# Reshaping a nanobody against a tail completion protein

The surface in question belongs to a tail completion protein from Paraburkholderia. It is mostly loops, flanked by strand and helix, and mixes charged, polar and hydrophobic side chains. The binder covering it is a nanobody (VHH).

Target sequence: MNINPTLSTIENILQYVTNPALGQPTNPDQVAVTEPQPYDPATLGFFLGTGLNLDGESSNTQIIVYLRPPLEDVAQDGVNQVLIYERQPLSDMAGVGETVAVNSQMSVTEMLQAIAGALDVVDDAIAFVTPPEGQPASVQVDAYQSPLYLPGAVTITLNWT

Starting binder: EVQLVESGGGLVEAGGSLRLSCVASGLTFSLYAMAWFRQVPGQEREFVSHISSSDGSTYYADSVKGRFTISRDNAKNAMYLQMNELKPDDTAVYYCAASLPYVKGGQNPEEYDFWGQGTQVTVSS

Here is the predicted structure of the unmutated complex.
């Protein structure tokens, strides 16, 4: 899956939705996505056999895009879209070794946005492991259960100016 | 029909322990993030704890960190809340909730699609 870091997480995902039951165009305010699951045909049989596979053999992730609120269990097929694709960890991002300029006038949110910009990642897909206090030399960020990136904390070196 | 049924509530003395259970039916349990919320009459529902579906990561409200432990057993379609060192301020109706959406932190009740009926926990001084 090709990620556009200027779009939100949901906007990135909706570029790949093809099921007309989710709307044409799909309204991001009317849908949600499941927590990402490992791609494993043996565990989720009827999802794995009916999904749109974007990345073929390199796929490691599956999600369901569904209308909210759900009327019943979304694992019951009908009006949803299964997407199967490859996620990469934050540690694979080209900017992971770069020092990020910050200053004491920045909010925690502004610091996170600066870090996301340096990593070239979607800013709503990452969070601090521990919100920064004072002027630390480094921080950790993680994607957690993001549908866009694999979980795994990365250490970001800060340059306080 | 999706049903979440809580159990394990009751009356307990301060400093005591309780274990709450939530059993789910009518859903593919392993896909759902699960949470506990609590409510005192006349107040909004308060987040207690959350456990993710994918890797079992846990989150706790500051007021319960170190005293409460959330866990899940996907084979039993069940979630649990072990509550230790109970205080009178923990007195509330405890609700089980389930969410499919990706949610960062899972603390907002509007993020949850399915709810149980609640179980009363009363902590006497």
């Amino acid at each position: 899956m090709n990620i556009n870091p200027t779009l939100s997480t949901i906007e990135n995902i909706l570029q790949y939705v093809t099921n007309p039951a989710l709307g044409q165009p799909t309204n991001p305010d009317q849908v949600a996505v499941t927590e990402p699951q490992p791609y494993d045909p043996a565990t989720l049989g009827f999802f794995l056999g009916t999904g749109l596979n974007l990345d073929g053999e390199s796929s490691n992730t599956q999600i369901i895009v569904y209308l909210r609120p759900p009327l019943e269990d979304v694992a019951q097929d009908g009006v949803n879209q299964v997407l199967i694709y490859e996620r990469q960890p934050l540690s694979d991002m080209a900017g992971v070794g770069e020092t990020v300029a910050v200053n004491s006038q920045m909010s925690v949110t502004e610091m996170l946005q600066a870090i996301a910009g340096a990593l070239d990642v979607v800013d709503d897909a990452i969070a601090f492991v521990t919100p920064p206090e004072g002027q630390p030399a480094s921080v950790q960020v993680d994607a957690y259960q993001s549908p866009l990136y694999l979980p795994g904390a990365v250490t970001i070196t800060l340059n306080w100016t | 029909e999706v049903q979440l049924v809580e159990s394990g509530g009751g009356l307990v003395e301060a400093g005591g322990s309780l274990r709450l259970s939530c059993v789910a039916s009518g859903l593919t349990f392993s896909l759902y993030a699960m949470a506990w919320f609590r409510q005192v009459p006349g107040q909004e529902r308060e987040f207690v704890s959350h456990i993710s579906s994918s890797d079992g990561s846990t989150y706790y409200a500051d007021s319960v960190k170190g005293r409460f432990t959330i866990s899940r057993d996907n084979a039993k379609n069940a979630m649990y809340l072990q509550m230790n060192e109970l205080k009178p301020d923990d007195t509330a109706v405890y609700y089980c909730a389930a969410s499919l959406p990706y949610v960062k932190g899972g603390q907002n009740p509007e993020e949850y699609d399915f709810w149980g009926q609640g179980t009363q926990v009363t902590v006497s001084s």

Residues are numbered sequentially along each chain, not by an antibody scheme. All structures and outcomes here come from computer predictions of the interface, not from measurement.

At the start, the binder's CDR1 loop meets target Asp73, CDR2 meets target Glu35, Gln37 and Gln145, and CDR3 spreads over target Val33, Tyr66 and Arg68. Each trial alters the running best, initially the starting binder.

## Trial 1: Tyr102→Trp

Q: How should the Tyr102→Trp variant rank against the running best?

A: Above it in predicted binding, so the change is kept. This CDR3 residue retains its backbone hydrogen bond to target Val33 and its packing on Gln145, Ser146 and Pro147. Tryptophan also reaches target Thr9 and Glu35 and hydrogen-bonds to the Gln145 backbone. The larger ring probably fills the site better, outweighing some lost CDR1 contacts.

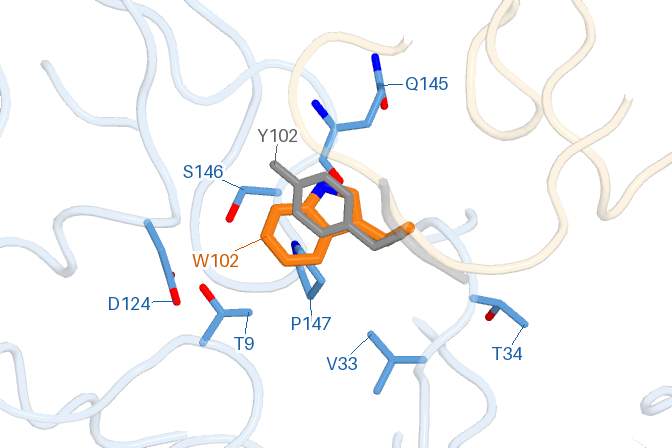
Tyr102→Trp near target Thr9, Val33, Gln145 and Pro147, with the old side chain gray, the new one orange and the target's residues blue. These views use one predicted model apiece and draw its polar contacts as dashes; the discussion ignores those that don't recur across predictions.

## Trial 2: Leu100→Pro

Q: Could Leu100→Pro weaken the interaction?

A: Unlikely; it is predicted to strengthen it, and is carried forward. Proline gives up leucine's contact with target Thr34 but still packs on Tyr66 and Val74, while binder Leu27 and Tyr32 regain target Asp73. The compact ring may steady CDR3 while preserving hydrophobic contact.

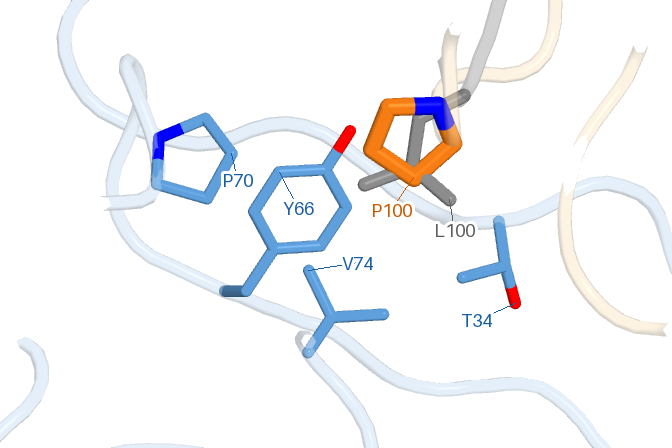
Leu100→Pro beside target Thr34, Tyr66, Pro70 and Val74.

## Trial 3: Ser53→Arg + Asp55→Glu

Q: What happens to affinity with Ser53→Arg + Asp55→Glu?

A: Predicted affinity falls sharply, and the pair is dropped. In CDR2, Ser53 hydrogen-bonds to target Glu35 and Gln37, and Asp55 to target Gln145. The variant has no reliable binding pose. Longer side chains may not fit these close polar contacts, but neither change can be blamed alone.

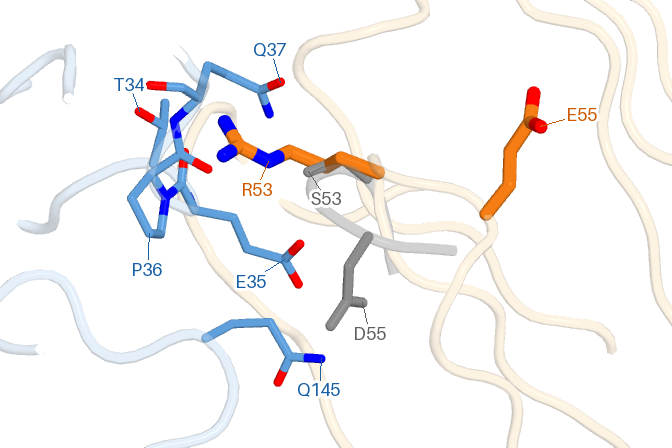
Ser53→Arg + Asp55→Glu laid onto the earlier design's pose, near target Glu35, Gln37 and Gln145.

## Trial 4: Pro100→Asp

Q: Can the Pro100→Asp variant out-bind the running best?

A: No, it is predicted to fall far short, so proline stays. The packing against target Tyr66 and Val74 gives way to a complex that cannot be modelled with confidence. Burying a carboxylate on this hydrophobic patch is probably costly.

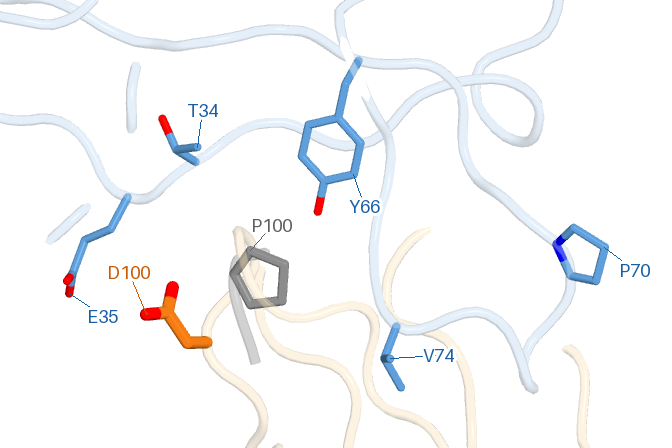
Pro100→Asp near target Thr34, Glu35, Tyr66 and Val74.

## Trial 5: Val103→Tyr

Q: Could Val103→Tyr boost binding?

A: No, it is expected to reduce binding and is set aside. This CDR3 valine makes no lasting target contact, whereas tyrosine hydrogen-bonds to the backbone of target Asp124. The contacts do not explain the decline; an added bond need not be a net gain.

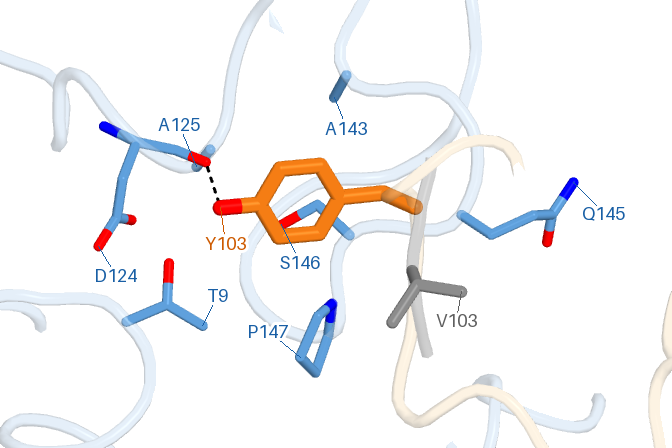
Val103→Tyr, with the old binder laid onto the new pose, near target Thr9, Asp124, Ala125 and Gln145.

## Trial 6: Pro101→Ala

Q: Would Pro101→Ala make a stronger or weaker binder?

A: Stronger, by prediction, and it joins the running best. Proline in this CDR3 position packs on target Tyr66 and Arg68; alanine instead forms a backbone hydrogen bond to Tyr66. Unlike proline, alanine has a backbone NH to donate, which plausibly explains the gain.

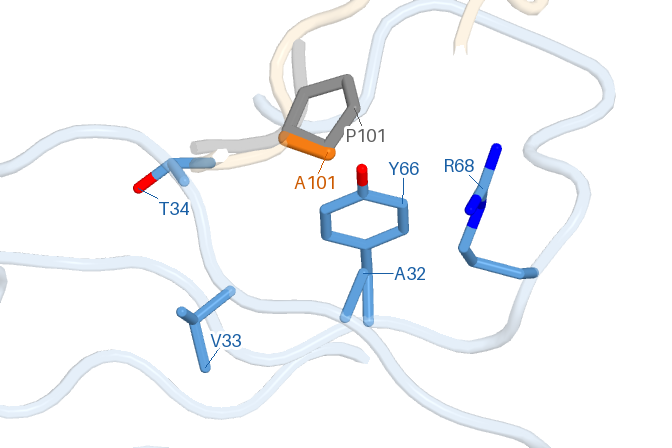
Pro101→Ala beside target Ala32, Tyr66 and Arg68.

## Trial 7: Glu110→Ile

Q: Where should Glu110→Ile rank against the running best?

A: About level in predicted binding, so glutamate stays. The backbone hydrogen bond from this CDR3 residue to target Arg68 fades to a glancing contact. Removing the charge appears to cost little.

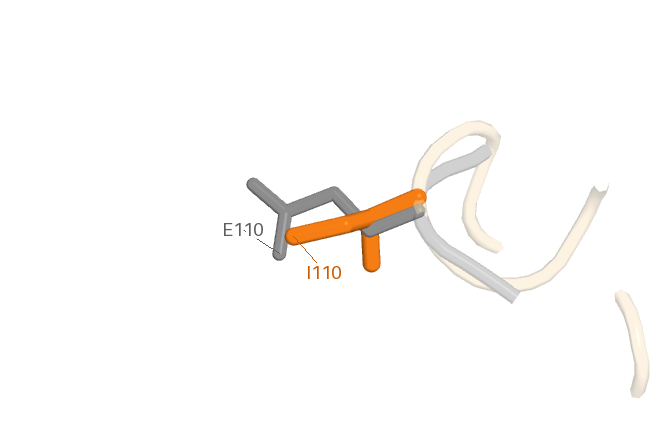
Glu110→Ile, with no target residue close enough to draw.

## Trial 8: Glu110→Gly

Q: Could Glu110→Gly weaken the interaction?

A: Unlikely; modelled binding stays similar, and the change is not adopted. Glycine also loses the bond to target Arg68, while binder Lys104 gains one to the target Asp124 backbone. The side chain at 110 seems dispensable.

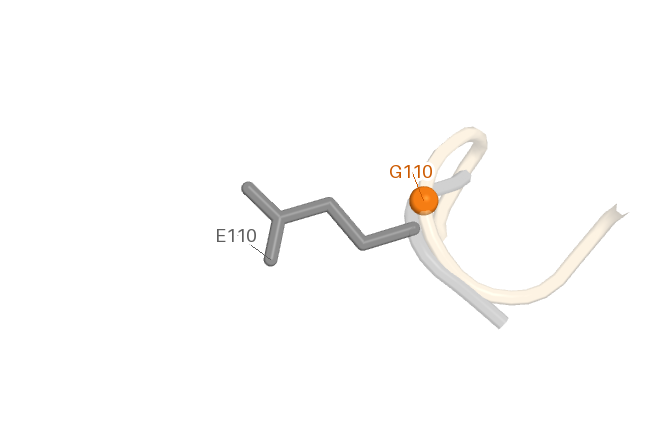
Glu110→Gly, with no target residue near enough to show.

## Trial 9: Pro100→Trp + Lys104→Trp

Q: What happens to affinity with Pro100→Trp + Lys104→Trp?

A: Computed affinity drops steeply, and both are discarded. Trp100 keeps proline's contacts and adds target Thr34 and Ile64. Trp104 trades lysine's hydrogen bond to the target Ile126 backbone for packing on Ala125, Ile126, Tyr144 and their neighbours. Crowding or the lost bond could outweigh the wider packing, but the two changes cannot be separated.

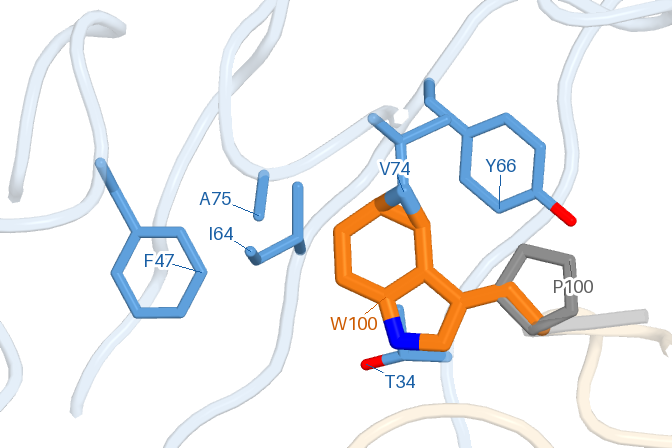
Pro100→Trp among target Thr34, Ile64, Tyr66 and Val74.

## Trial 10: Ser54→Asp

Q: Can the Ser54→Asp variant out-bind the running best?

A: No, it falls short in the prediction, so serine stays. This CDR2 serine hydrogen-bonds to target Glu35 through both backbone and side chain, and packs on Gln145. Aspartate only grazes target Pro36, Gln37 and Pro38. It probably fares worse because it replaces a hydrogen-bond donor with a charge that Glu35 repels.

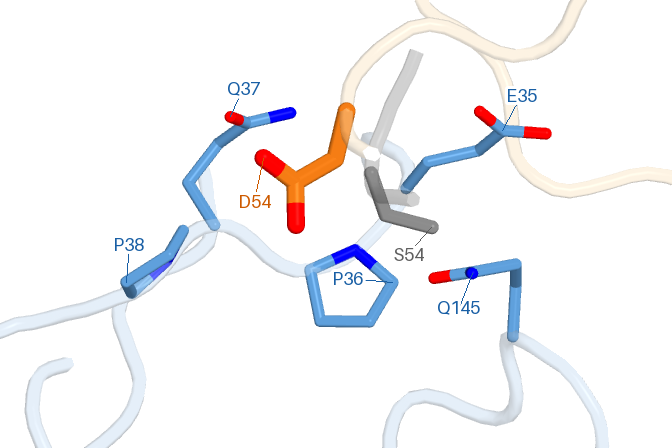
Ser54→Asp near target Glu35, Pro36, Gln37 and Gln145.

## Trial 11: Tyr59→Trp

Q: Could Tyr59→Trp boost binding?

A: No, predicted binding stays about level, and the running best stands. This CDR2 tyrosine merely brushes target Tyr144, and tryptophan finds no consistent contact. The position probably lies too far out for a larger ring to help.

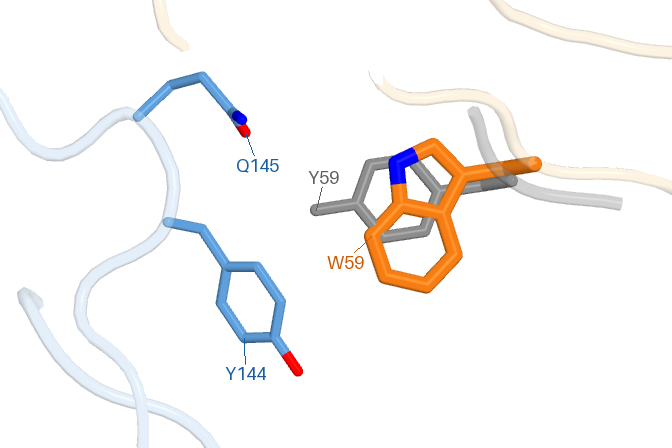
Tyr59→Trp near target Tyr144 and Gln145.

## Trial 12: Ser52→Tyr + Tyr59→Leu

Q: Would Ser52→Tyr + Tyr59→Leu make a stronger or weaker binder?

A: A stronger one is predicted, and both changes are kept. Ser52 in CDR2 packs on target Gln145, whereas Tyr52 spans Gln145 and Glu35. Leu59 loses the faint contact with target Tyr144, and binder Lys104 gains packing and a hydrogen bond at target Asp124. The new ring at 52 is a plausible contributor, though neither change is tested alone.

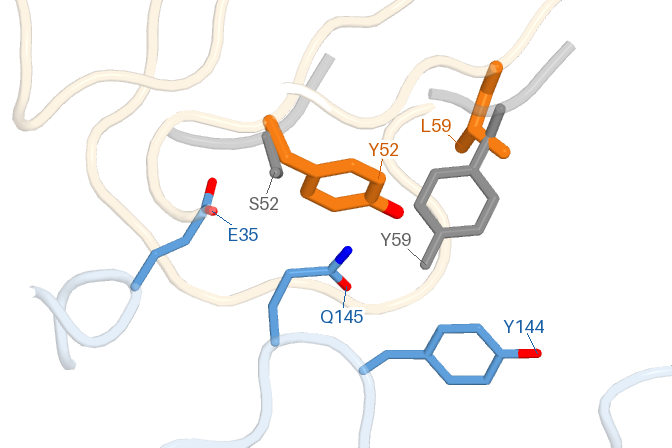
Ser52→Tyr + Tyr59→Leu near target Glu35, Tyr144 and Gln145.

## Trial 13: Leu27→Phe + Ala101→Tyr

Q: How should Leu27→Phe + Ala101→Tyr rank against the running best?

A: Far below it in modelled binding, so neither is kept. Phe27 in CDR1 loses leucine's packing on target Asp73. Tyr101 packs on target Ala32, Tyr66 and Arg68 but lacks alanine's backbone bond to Tyr66. Binder Leu31 and Ser53 also lose target Gln37, suggesting that one or both rings unsettle the fit.

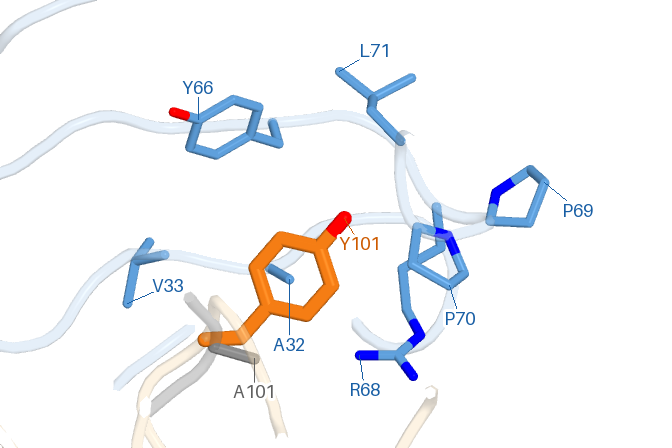
Ala101→Tyr beside target Ala32, Tyr66, Arg68 and Pro70.

## Trial 14: Ala33→Arg

Q: Could Ala33→Arg weaken the interaction?

A: Unlikely; binding is expected to stay similar, and alanine remains. This CDR1 alanine hardly reaches target Glu35, while arginine forms a salt bridge with it. The cost of desolvating the charges, or binder Lys104's lost bond to target Asp124, may cancel the benefit.

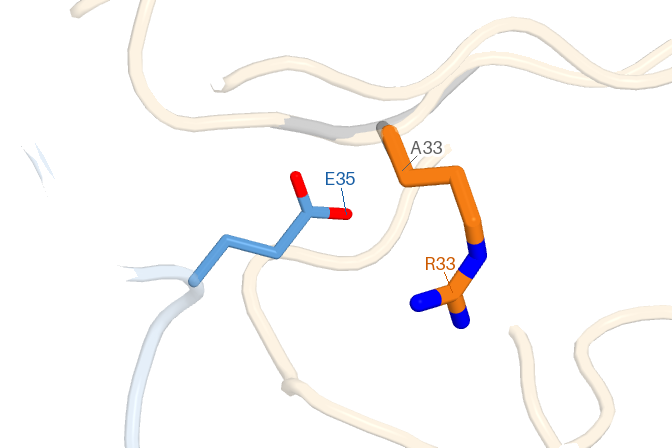
Ala33→Arg beside target Glu35.

## Trial 15: Gly26→Thr + Tyr32→Asp

Q: What happens to affinity with Gly26→Thr + Tyr32→Asp?

A: Predicted affinity falls a long way, and the pair is dropped. In CDR1, Gly26 only skims target Asp73, but Tyr32 packs on it and hydrogen-bonds to both Asp73 and the Val74 backbone. No dependable pose emerges for the variant. Replacing that ring with an acid beside Asp73 is a likely cause, though Thr26 may also distort the loop.

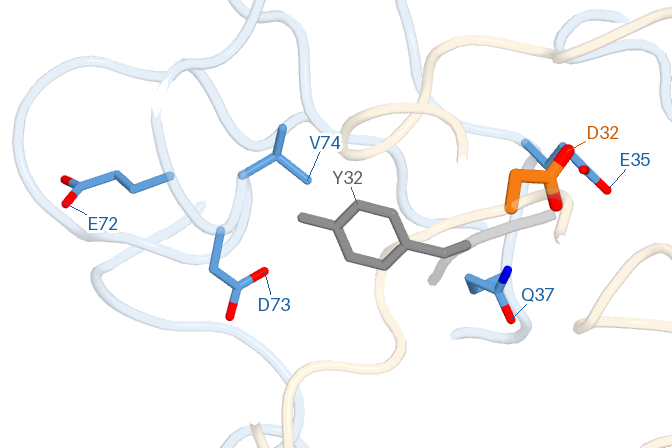
Tyr32→Asp laid onto the earlier design's pose, near target Glu72, Asp73 and Val74.

## Trial 16: Glu110→Asp

Q: Can the Glu110→Asp variant out-bind the running best?

A: No, they roughly tie in the prediction, so glutamate stays. Both acids make only marginal contact with target Arg68. As with isoleucine and glycine, the side chain seems too peripheral to matter.

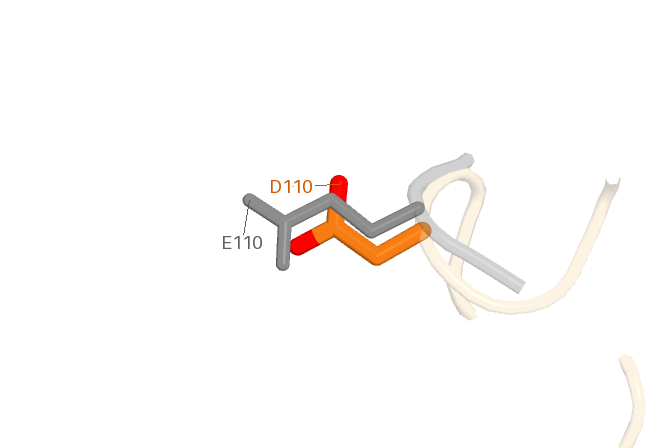
Glu110→Asp, with no target residue within drawing distance.

## Trial 17: Ser57→Tyr

Q: Could Ser57→Tyr boost binding?

A: No, computed binding weakens, and serine is retained. This CDR2 position swaps a hydrogen bond to target Gln145 for packing on target Tyr144. The aromatic contact apparently does not repay the lost bond.

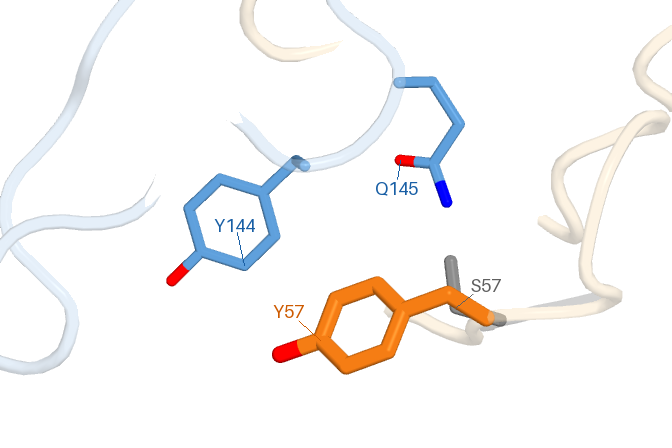
Ser57→Tyr near target Tyr144 and Gln145.

## Trial 18: Ser53→Gly + Ser99→Ala

Q: Would Ser53→Gly + Ser99→Ala make a stronger or weaker binder?

A: Much weaker, by prediction, so both are discarded. Gly53 keeps the backbone bond to target Glu35 but loses serine's side-chain bonds to Glu35 and Gln37. Ala99 in CDR3 loses only a faint contact with target Arg68. The missing hydroxyl at 53 is the likelier cause, but Ala99 could affect loop shape.

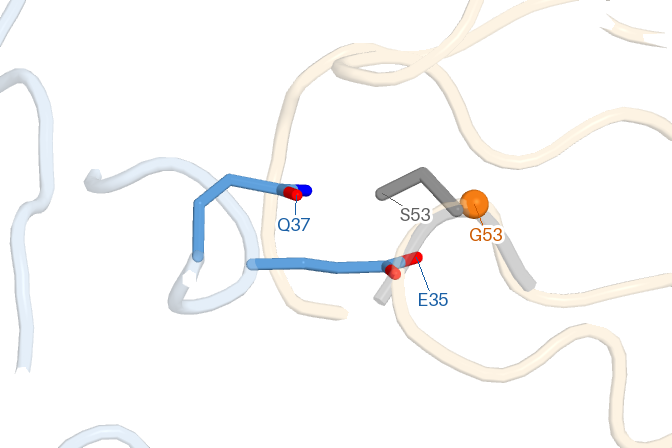
Ser53→Gly beside target Glu35 and Gln37.

## The resulting design

The overall best comes from trial 12 and carries Ser52→Tyr + Tyr59→Leu + Leu100→Pro + Pro101→Ala + Tyr102→Trp. It is predicted to bind far better than the starting binder, with a confidently modelled interface.

Final binder: EVQLVESGGGLVEAGGSLRLSCVASGLTFSLYAMAWFRQVPGQEREFVSHIYSSDGSTLYADSVKGRFTISRDNAKNAMYLQMNELKPDDTAVYYCAASPAWVKGGQNPEEYDFWGQGTQVTVSS

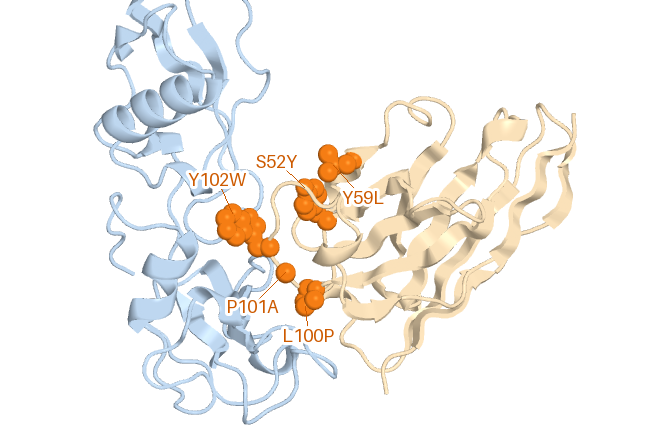
The whole final complex, with the target pale blue, the binder pale orange and side chains that differ from the start as orange spheres.

## What this target wants from a binder

In CDR3, the predictions favor a compact, nonpolar proline at 100 against target Tyr66 and Val74, a small alanine at 101 whose backbone can bond to Tyr66, and tryptophan at 102 against target Thr9, Gln145 and Pro147. Binder Lys104 bonds to the target backbone at Asp124 and Ile126. Binder Asp113 pairs with target Arg68 and Phe114 packs on target Pro70, though neither is varied.

In CDR2, they favor small hydrogen-bonding side chains: serines at 53, 54 and 57 and aspartate at 55, serving target Glu35, Gln37 and Gln145. Tyrosine fits at 52, alongside leucine at 59. In CDR1, they favor keeping Leu27 and Tyr32 against target Asp73, although the evidence comes from paired changes.

The predictions argue against acids at binder positions 54 and 100, and probably 32, and against tyrosine at 57 or 103. Paired changes also cast doubt on large rings at 100, 101 and 104. Position 110 tolerates varied side chains without gain, and a salt bridge from 33 brings no clear benefit. Across this surface, close fit and preserved hydrogen bonds appear to matter more than simply adding contacts.